Substitutions in a nanobody designed against a single-stranded DNA-binding protein

The target was the single-stranded DNA-binding protein of Cardiobacterium, possibly one domain of it: MMKSLNEVRLIGNVGSEPTIQFTLAGHKVARFSLATGEEWRDTASGELRKKTAWHSVVARKKVADVAEKYCTRGSLLFVGGKLETQEYTDAEGNRRMATQVVADEIIALNATERLTKSDDADDDRLPF

The starting nanobody, numbered sequentially along the chain like the target, was: QVQLVESGGGLVQAGGTLKLSCAASGSMGIFLTIAWYRQAPGKQRELVASISRPEDNLYADSVKGRFTISKDNAENTLYLRMNSLKPEDTAVYYCKAKTTPITAGHEYWGQGTQVTVSS

All structures and binding effects here are computed estimates that only experiments could confirm.

Round 1 introduced P101W in CDR3, where the proline only grazed target S56, L126 and P127. The predicted result was binding on a par with the parent, the best design so far, which was retained. The tryptophan packed against target A98, T99 and Q100, but binder R53 lost its hydrogen bond to target Q86, perhaps offsetting the added surface.

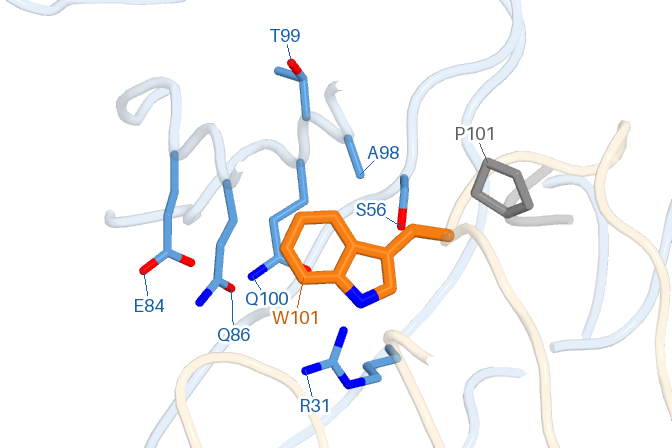
P101W near target A98, T99 and Q100, with the old side chain gray, the new one orange and target residues blue. Dashes in these pictures mark polar contacts in a single prediction; the text goes by what most predictions agree on, which may be fewer bonds.

Round 2 combined P101W with I30A in CDR1, whose isoleucine lay against target D90 and A91. The pair was a predicted upgrade and became the parent. A30 kept both contacts and added a backbone-to-backbone hydrogen bond with target T89, while W101 rested on target S56 and A98. Binder R53 again lost its bond to Q86. Since P101W alone had been neutral, I30A made the difference in this background, possibly by letting the backbones approach.

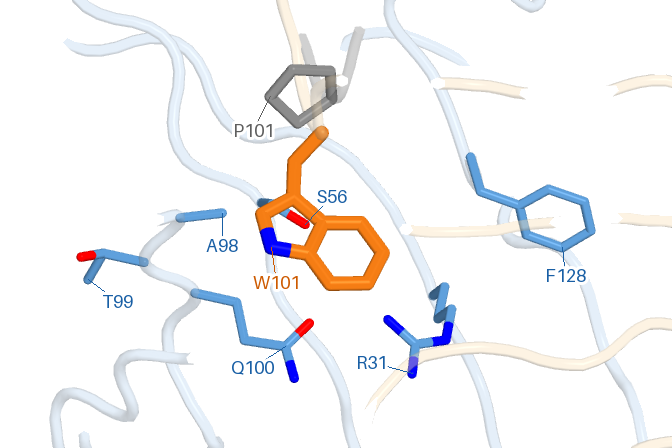
P101W with target S56, A98, T99 and Q100.

Round 3 made R53G and N57I in CDR2 and K98E in CDR3. R53 had packed on target Q86 and Y88, N57 had brushed target F22, T23 and L24, and K98 had no stable contact. The calculation suggested poorer binding, and the variant was dropped. The nanobody adopted a different pose, with G53 skimming target F22 to L24 and neither I57 nor E98 engaged. Losing the arginine's packing was a plausible but unisolated cause.

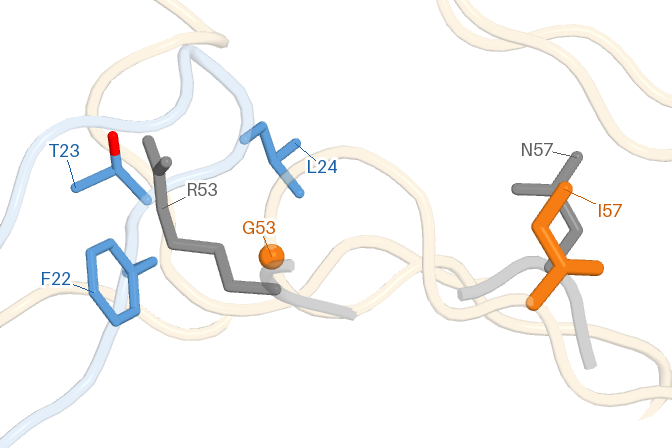
R53G and N57I near target F22, T23 and L24, with the old binder overlaid on the new pose.

Round 4 paired Y59V in CDR2 with T99S in CDR3. Y59 had a backbone-to-backbone hydrogen bond with target F22, and binder T99 had minimal contact with target Y88. The computed verdict was an equivalent binder, so the parent stayed. Valine preserved the F22 bond, which involves no side chain. S99 formed a backbone hydrogen bond to Y88, but binder R53 stopped packing on that residue, possibly an even trade.

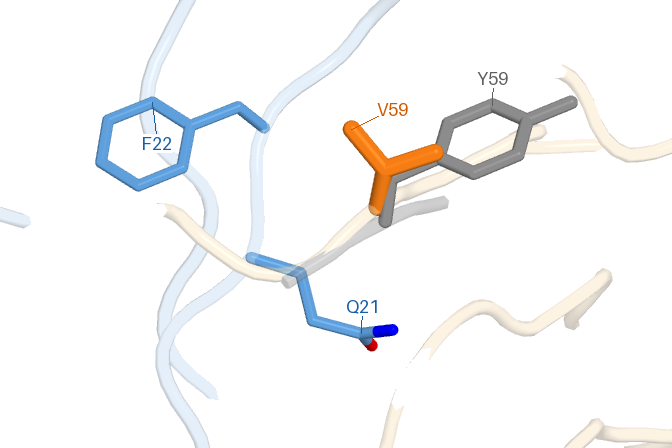
Y59V beside target Q21 and F22.

Round 5 made K96N, K98V and W101N in CDR3. Neither lysine had a lasting target contact, whereas W101 lay on target S56 and A98. Together the substitutions were a large predicted setback and were discarded. No reliable pose emerged. The small, polar asparagine may have failed to replace the tryptophan's surface, or the lysines may have supported the loop.

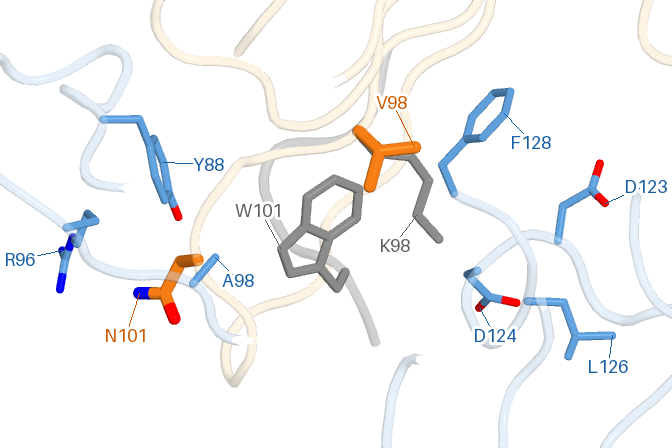
W101N and K98V overlaid on the parent's pose, near target Y88, R96 and A98.

Round 6 tested A30I, L32F and Y59W. A30 had contacted target T89, D90 and A91, L32 had packed on target Y88 and A98, and Y59 had bonded to the backbone of target F22. Modelling showed a large loss in binding relative to the parent, which was kept. The variant could not be placed with confidence. All three side chains grew, so crowding was a reasonable guess, although the starting design had accommodated I30.

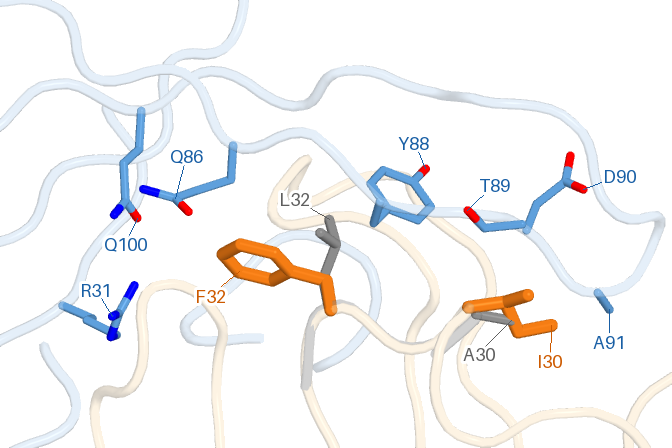
A30I and L32F overlaid on the parent's pose, near target Y88, T89, D90 and A91.

Round 7 brought in S52F, P54R and A104E. S52 had just reached target R31, P54 had packed on target Q86, and A104 had no steady partner. The set amounted to a predicted upgrade and was carried forward. In a shifted pose, F52 packed on R31, R54 lay against Q86, and E104 remained unengaged. Binder R53 gained a backbone hydrogen bond to Q86, and binder E55 bonded to target Q100 while nearing the like-charged target E84. W101 left target S56. An aromatic ring suits the flat, charged end of an arginine, but this round did not separate the three contributions.

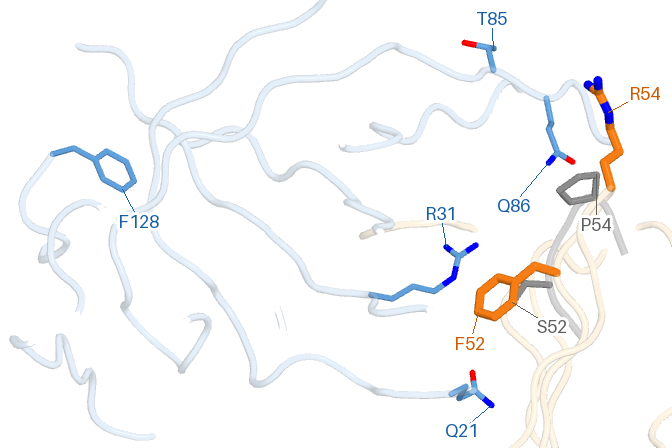
P54R and S52F with target Q21, R31 and Q86.

Round 8 applied Y59V and T99S to this parent, in which Y59 and T99 made backbone hydrogen bonds to target F22 and Y88, respectively. The calculation pointed to better binding, and the variant became the parent. Both bonds persisted, and binder W101 regained its packing on target S56. The pair had been neutral in round 4, so its value apparently depended on the background; the local contacts did not explain the gain.

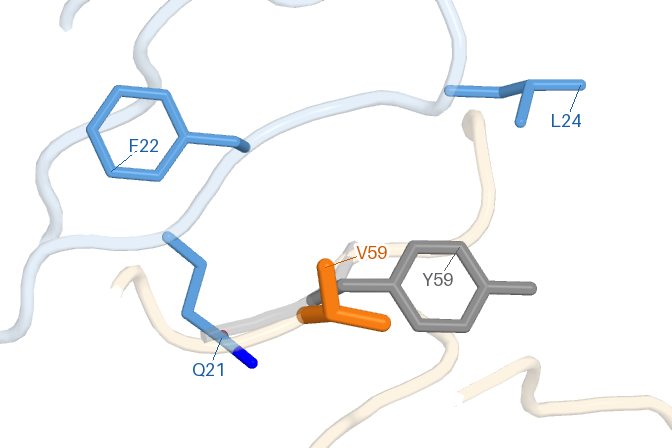
Y59V beside target Q21, F22 and L24.

Round 9 made L32I in CDR1, where leucine packed on target Y88 and A98. The variant was judged equivalent in predicted binding and was not adopted. Isoleucine retained only Y88, and binder W101 left target S56. In exchange, binder R53 bonded to the backbone of target E87, S99 packed on Y88, and W101 bonded to target Q100. These small rearrangements seemed to balance.

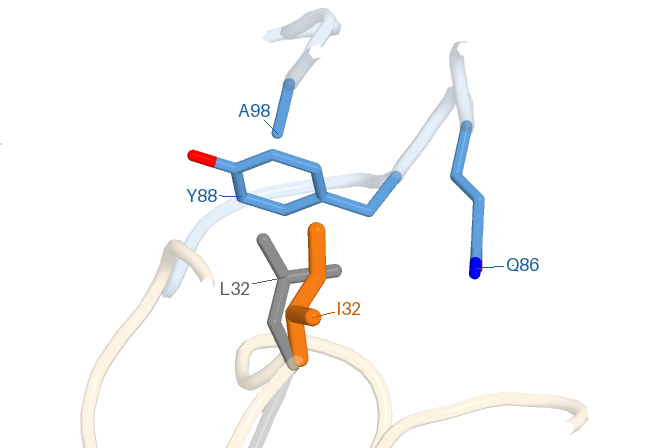
L32I with target Q86, Y88 and A98.

Round 10 combined R53G with L58N in CDR2. R53 had held target Q86 through packing and hydrogen bonds, and L58 had covered target Q21, T23 and V29. In this binder the pair was a severe predicted setback and was rejected. No dependable complex was obtained. Glycine removed a bonding side chain and asparagine put a polar group on a partly nonpolar patch, so either could have been responsible.

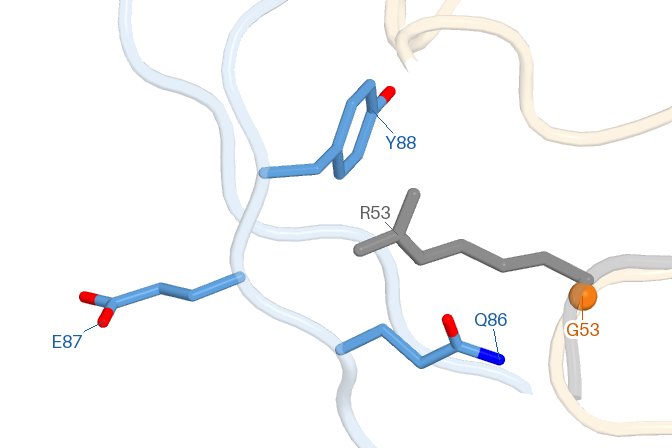
R53G overlaid on the parent's pose, near target Q86, E87 and Y88.

Round 11 introduced E55Q, N57Y and W101F. E55 had formed salt bridges with target R31 and R60 and a hydrogen bond with Q100, close to E84. N57 had grazed target F22 to L24, and W101 had spanned target S56, A98, T99 and Q100. Predicted binding fell far below that of the parent, which stayed. Q55 merely brushed target Q86, Y57 added nothing, and F101 kept only S56 and Q100. Binder F52 gained packing on target V58 and Q100, and R53 a salt bridge with E84, while binder L47 and D56 left target T19 and T23. The lost charge pairs and smaller ring may both have contributed.

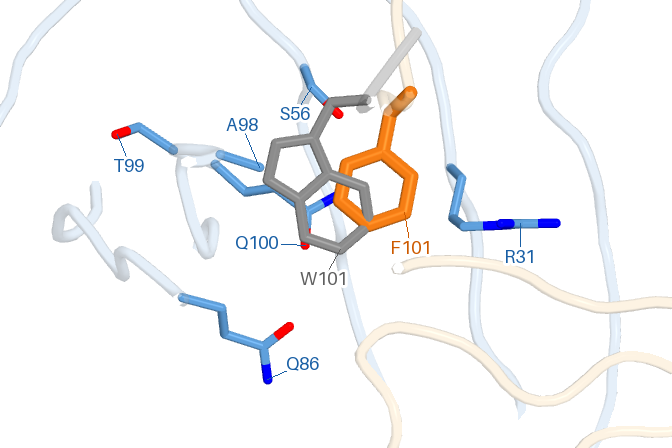
W101F with target S56, A98, T99 and Q100.

Round 12 made F52K and W101I, replacing the rings that lay on target R31 and on target S56 and A98 to Q100. This was a steep downgrade in modelled binding and was not kept. The pose was unresolved. Lysine would bring a positive charge toward R31, and isoleucine would cover less than tryptophan, but the effects could not be separated.

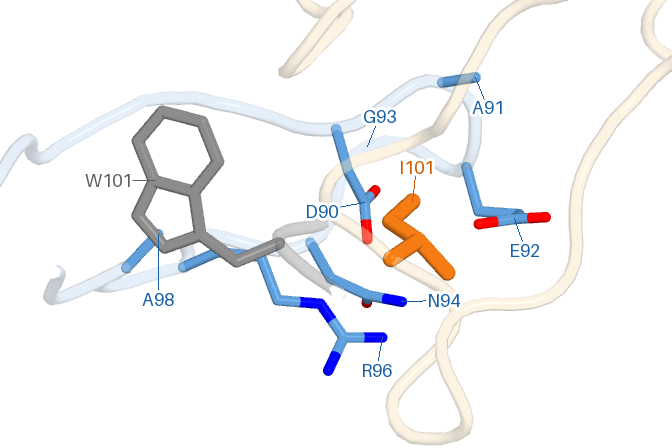
W101I overlaid on the parent's pose, near target D90, R96 and A98.

Round 13 paired F52Y with D56N in CDR2, where F52 packed on target R31 and D56 on target T23. The estimate indicated much poorer binding, and the parent was retained. No credible pose was found. Both changes were conservative, adding a hydroxyl and removing a charge, and the earlier contacts offered no clear explanation.

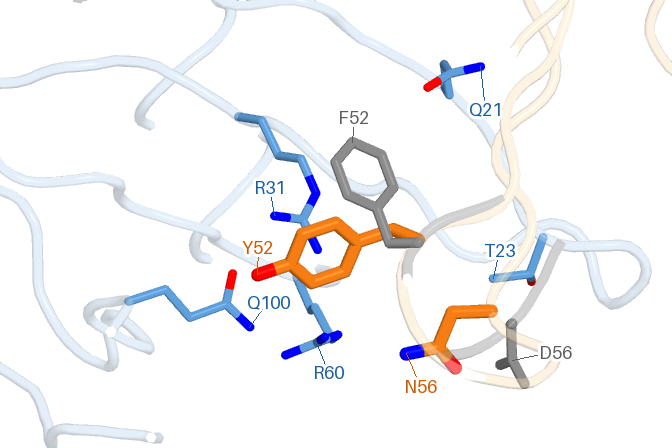
F52Y and D56N overlaid on the parent's pose, near target T23, R31 and R60.

Round 14 made F52I, R54G and E55M. F52 had packed on target R31, R54 had packed on target Q86, and E55 had bonded to target R31, R60 and Q100. The computed verdict was an equivalent binder, leaving the parent in place. I52 still packed on R31, G54 hardly met Q86, and M55 packed on target V58. Binder I102 gained target W54, while R53 lost its backbone bond to Q86. The salt bridges were thus dispensable here, perhaps because methionine added nonpolar contact and removed the repulsion from target E84.

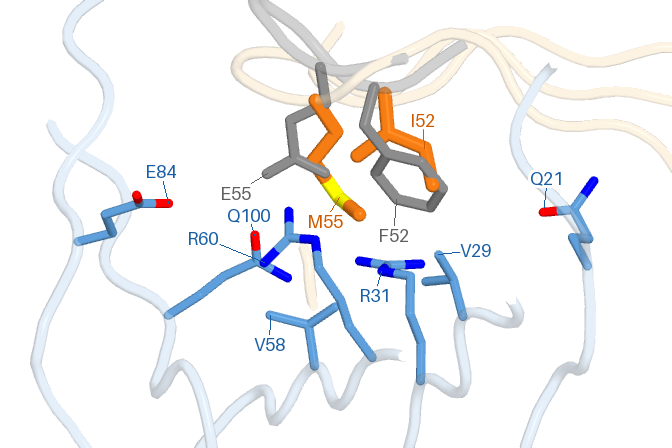
E55M and F52I with target R31, V58, R60 and E84.

Round 15 tested F52W, R53I and L58I, at positions that had contacted target R31, Q86, and the Q21, T23 and V29 patch, respectively. The combination was a major predicted setback and was set aside. Its placement was uncertain. Isoleucine could not make the side-chain hydrogen bond of R53, and the bulkier ring or altered branching may also have fitted poorly.

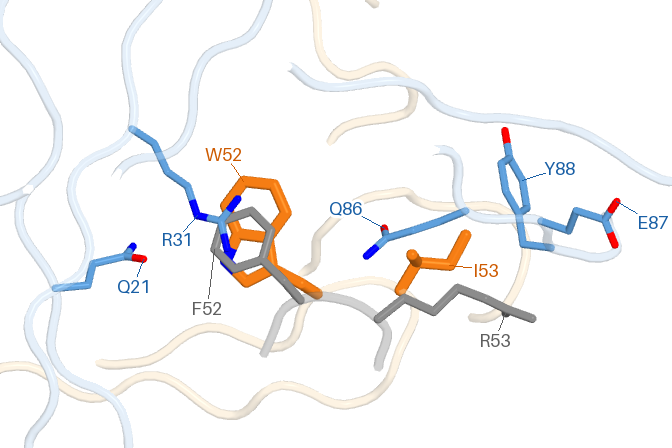
R53I and F52W with target R31, Q86 and Y88.

Round 16 introduced G29N, A30F and L58F. G29 had skimmed target Y88 and T89, A30 had packed on target D90 and A91, and L58 on target Q21, T23 and V29. The predicted result was a large loss of binding, so the parent stood. No trustworthy pose resulted. As in round 6, every residue grew, again suggesting crowding without locating it.

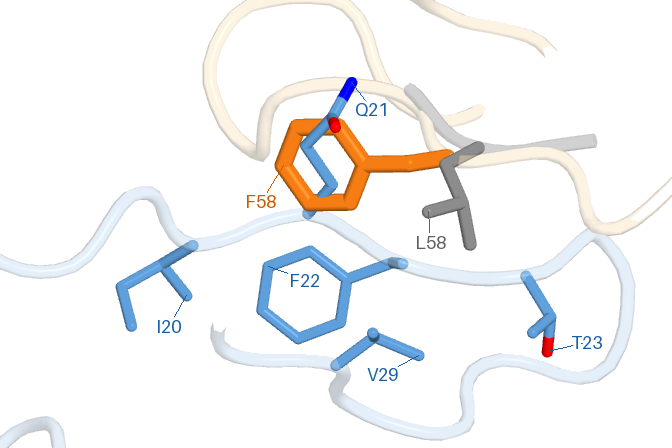
L58F overlaid on the parent's pose, near target Q21, T23 and V29.

Round 17 made I102F in CDR3. The isoleucine had packed on target F32, S33 and S56, with a backbone hydrogen bond to S56. The substitution was an upgrade to predicted binding and gave the new parent. F102 lay across target S33, W54, H55 and S56, giving up F32 and the hydrogen bond. Binder T100 gained packing on target R96 and W101 bonded to the backbone of target T99, while binder L47 left target T19. The broad ring probably matched this aromatic-bearing strand better.

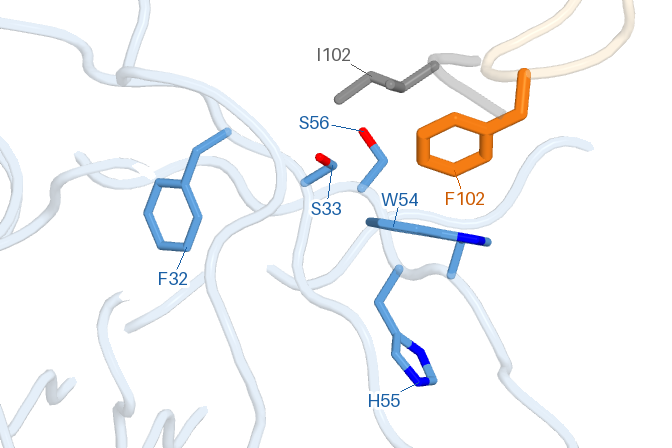
I102F with target S33, W54, H55 and S56.

Round 18 made F52S, restoring the starting residue where phenylalanine packed on target R31. The calculation suggested far weaker binding, and the reversion was rejected. The pose shifted, leaving S52 only grazing target L24. Binder A30, L32 and R53 lost contacts with target A91, Y88 and Q86, respectively. This isolated change implied that packing on R31 helped hold the whole interface in position.

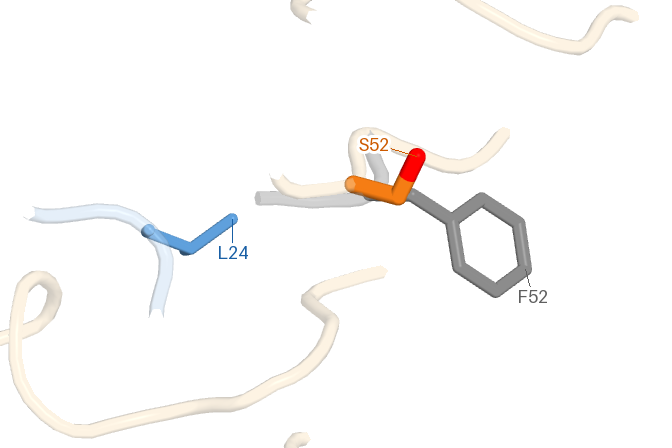
F52S near target L24, with the old binder overlaid on the new pose.

The best design came from round 17 and carried I30A, S52F, P54R, Y59V, T99S, P101W, I102F and A104E. Its interface was modelled with confidence, and its predicted binding far exceeded that of the start. Its sequence was: QVQLVESGGGLVQAGGTLKLSCAASGSMGAFLTIAWYRQAPGKQRELVASIFRREDNLVADSVKGRFTISKDNAENTLYLRMNSLKPEDTAVYYCKAKSTWFTEGHEYWGQGTQVTVSS

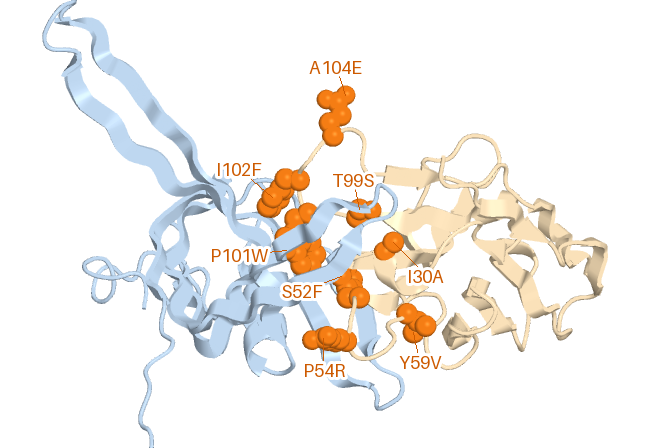
The final complex, with the target pale blue, the binder pale orange and side chains differing from the start as orange spheres.

Overall, the predictions favored hydrophobic side chains laid across the target's strands. The clearest preferences were phenylalanine at binder 102, against target S33 and W54 to S56, and at binder 52, against target R31, where isoleucine also served in one combination. They also favored a small residue at binder 30, near target D90 and A91, together with tryptophan at 101, over target S56 and A98 to Q100. Binder 32 accepted leucine or isoleucine against target Y88, and V59 and S99 sufficed for backbone bonds to target F22 and Y88. Binder E55 paired with target R31 and R60 but was replaceable in one background.

The predictions argued against serine at binder 52 once the interface had formed around phenylalanine. They also disfavored replacing binder R53 on target Q86 or L58 on target Q21, T23 and V29, enlarging A30, or shrinking W101, although those losses all came from combined substitutions.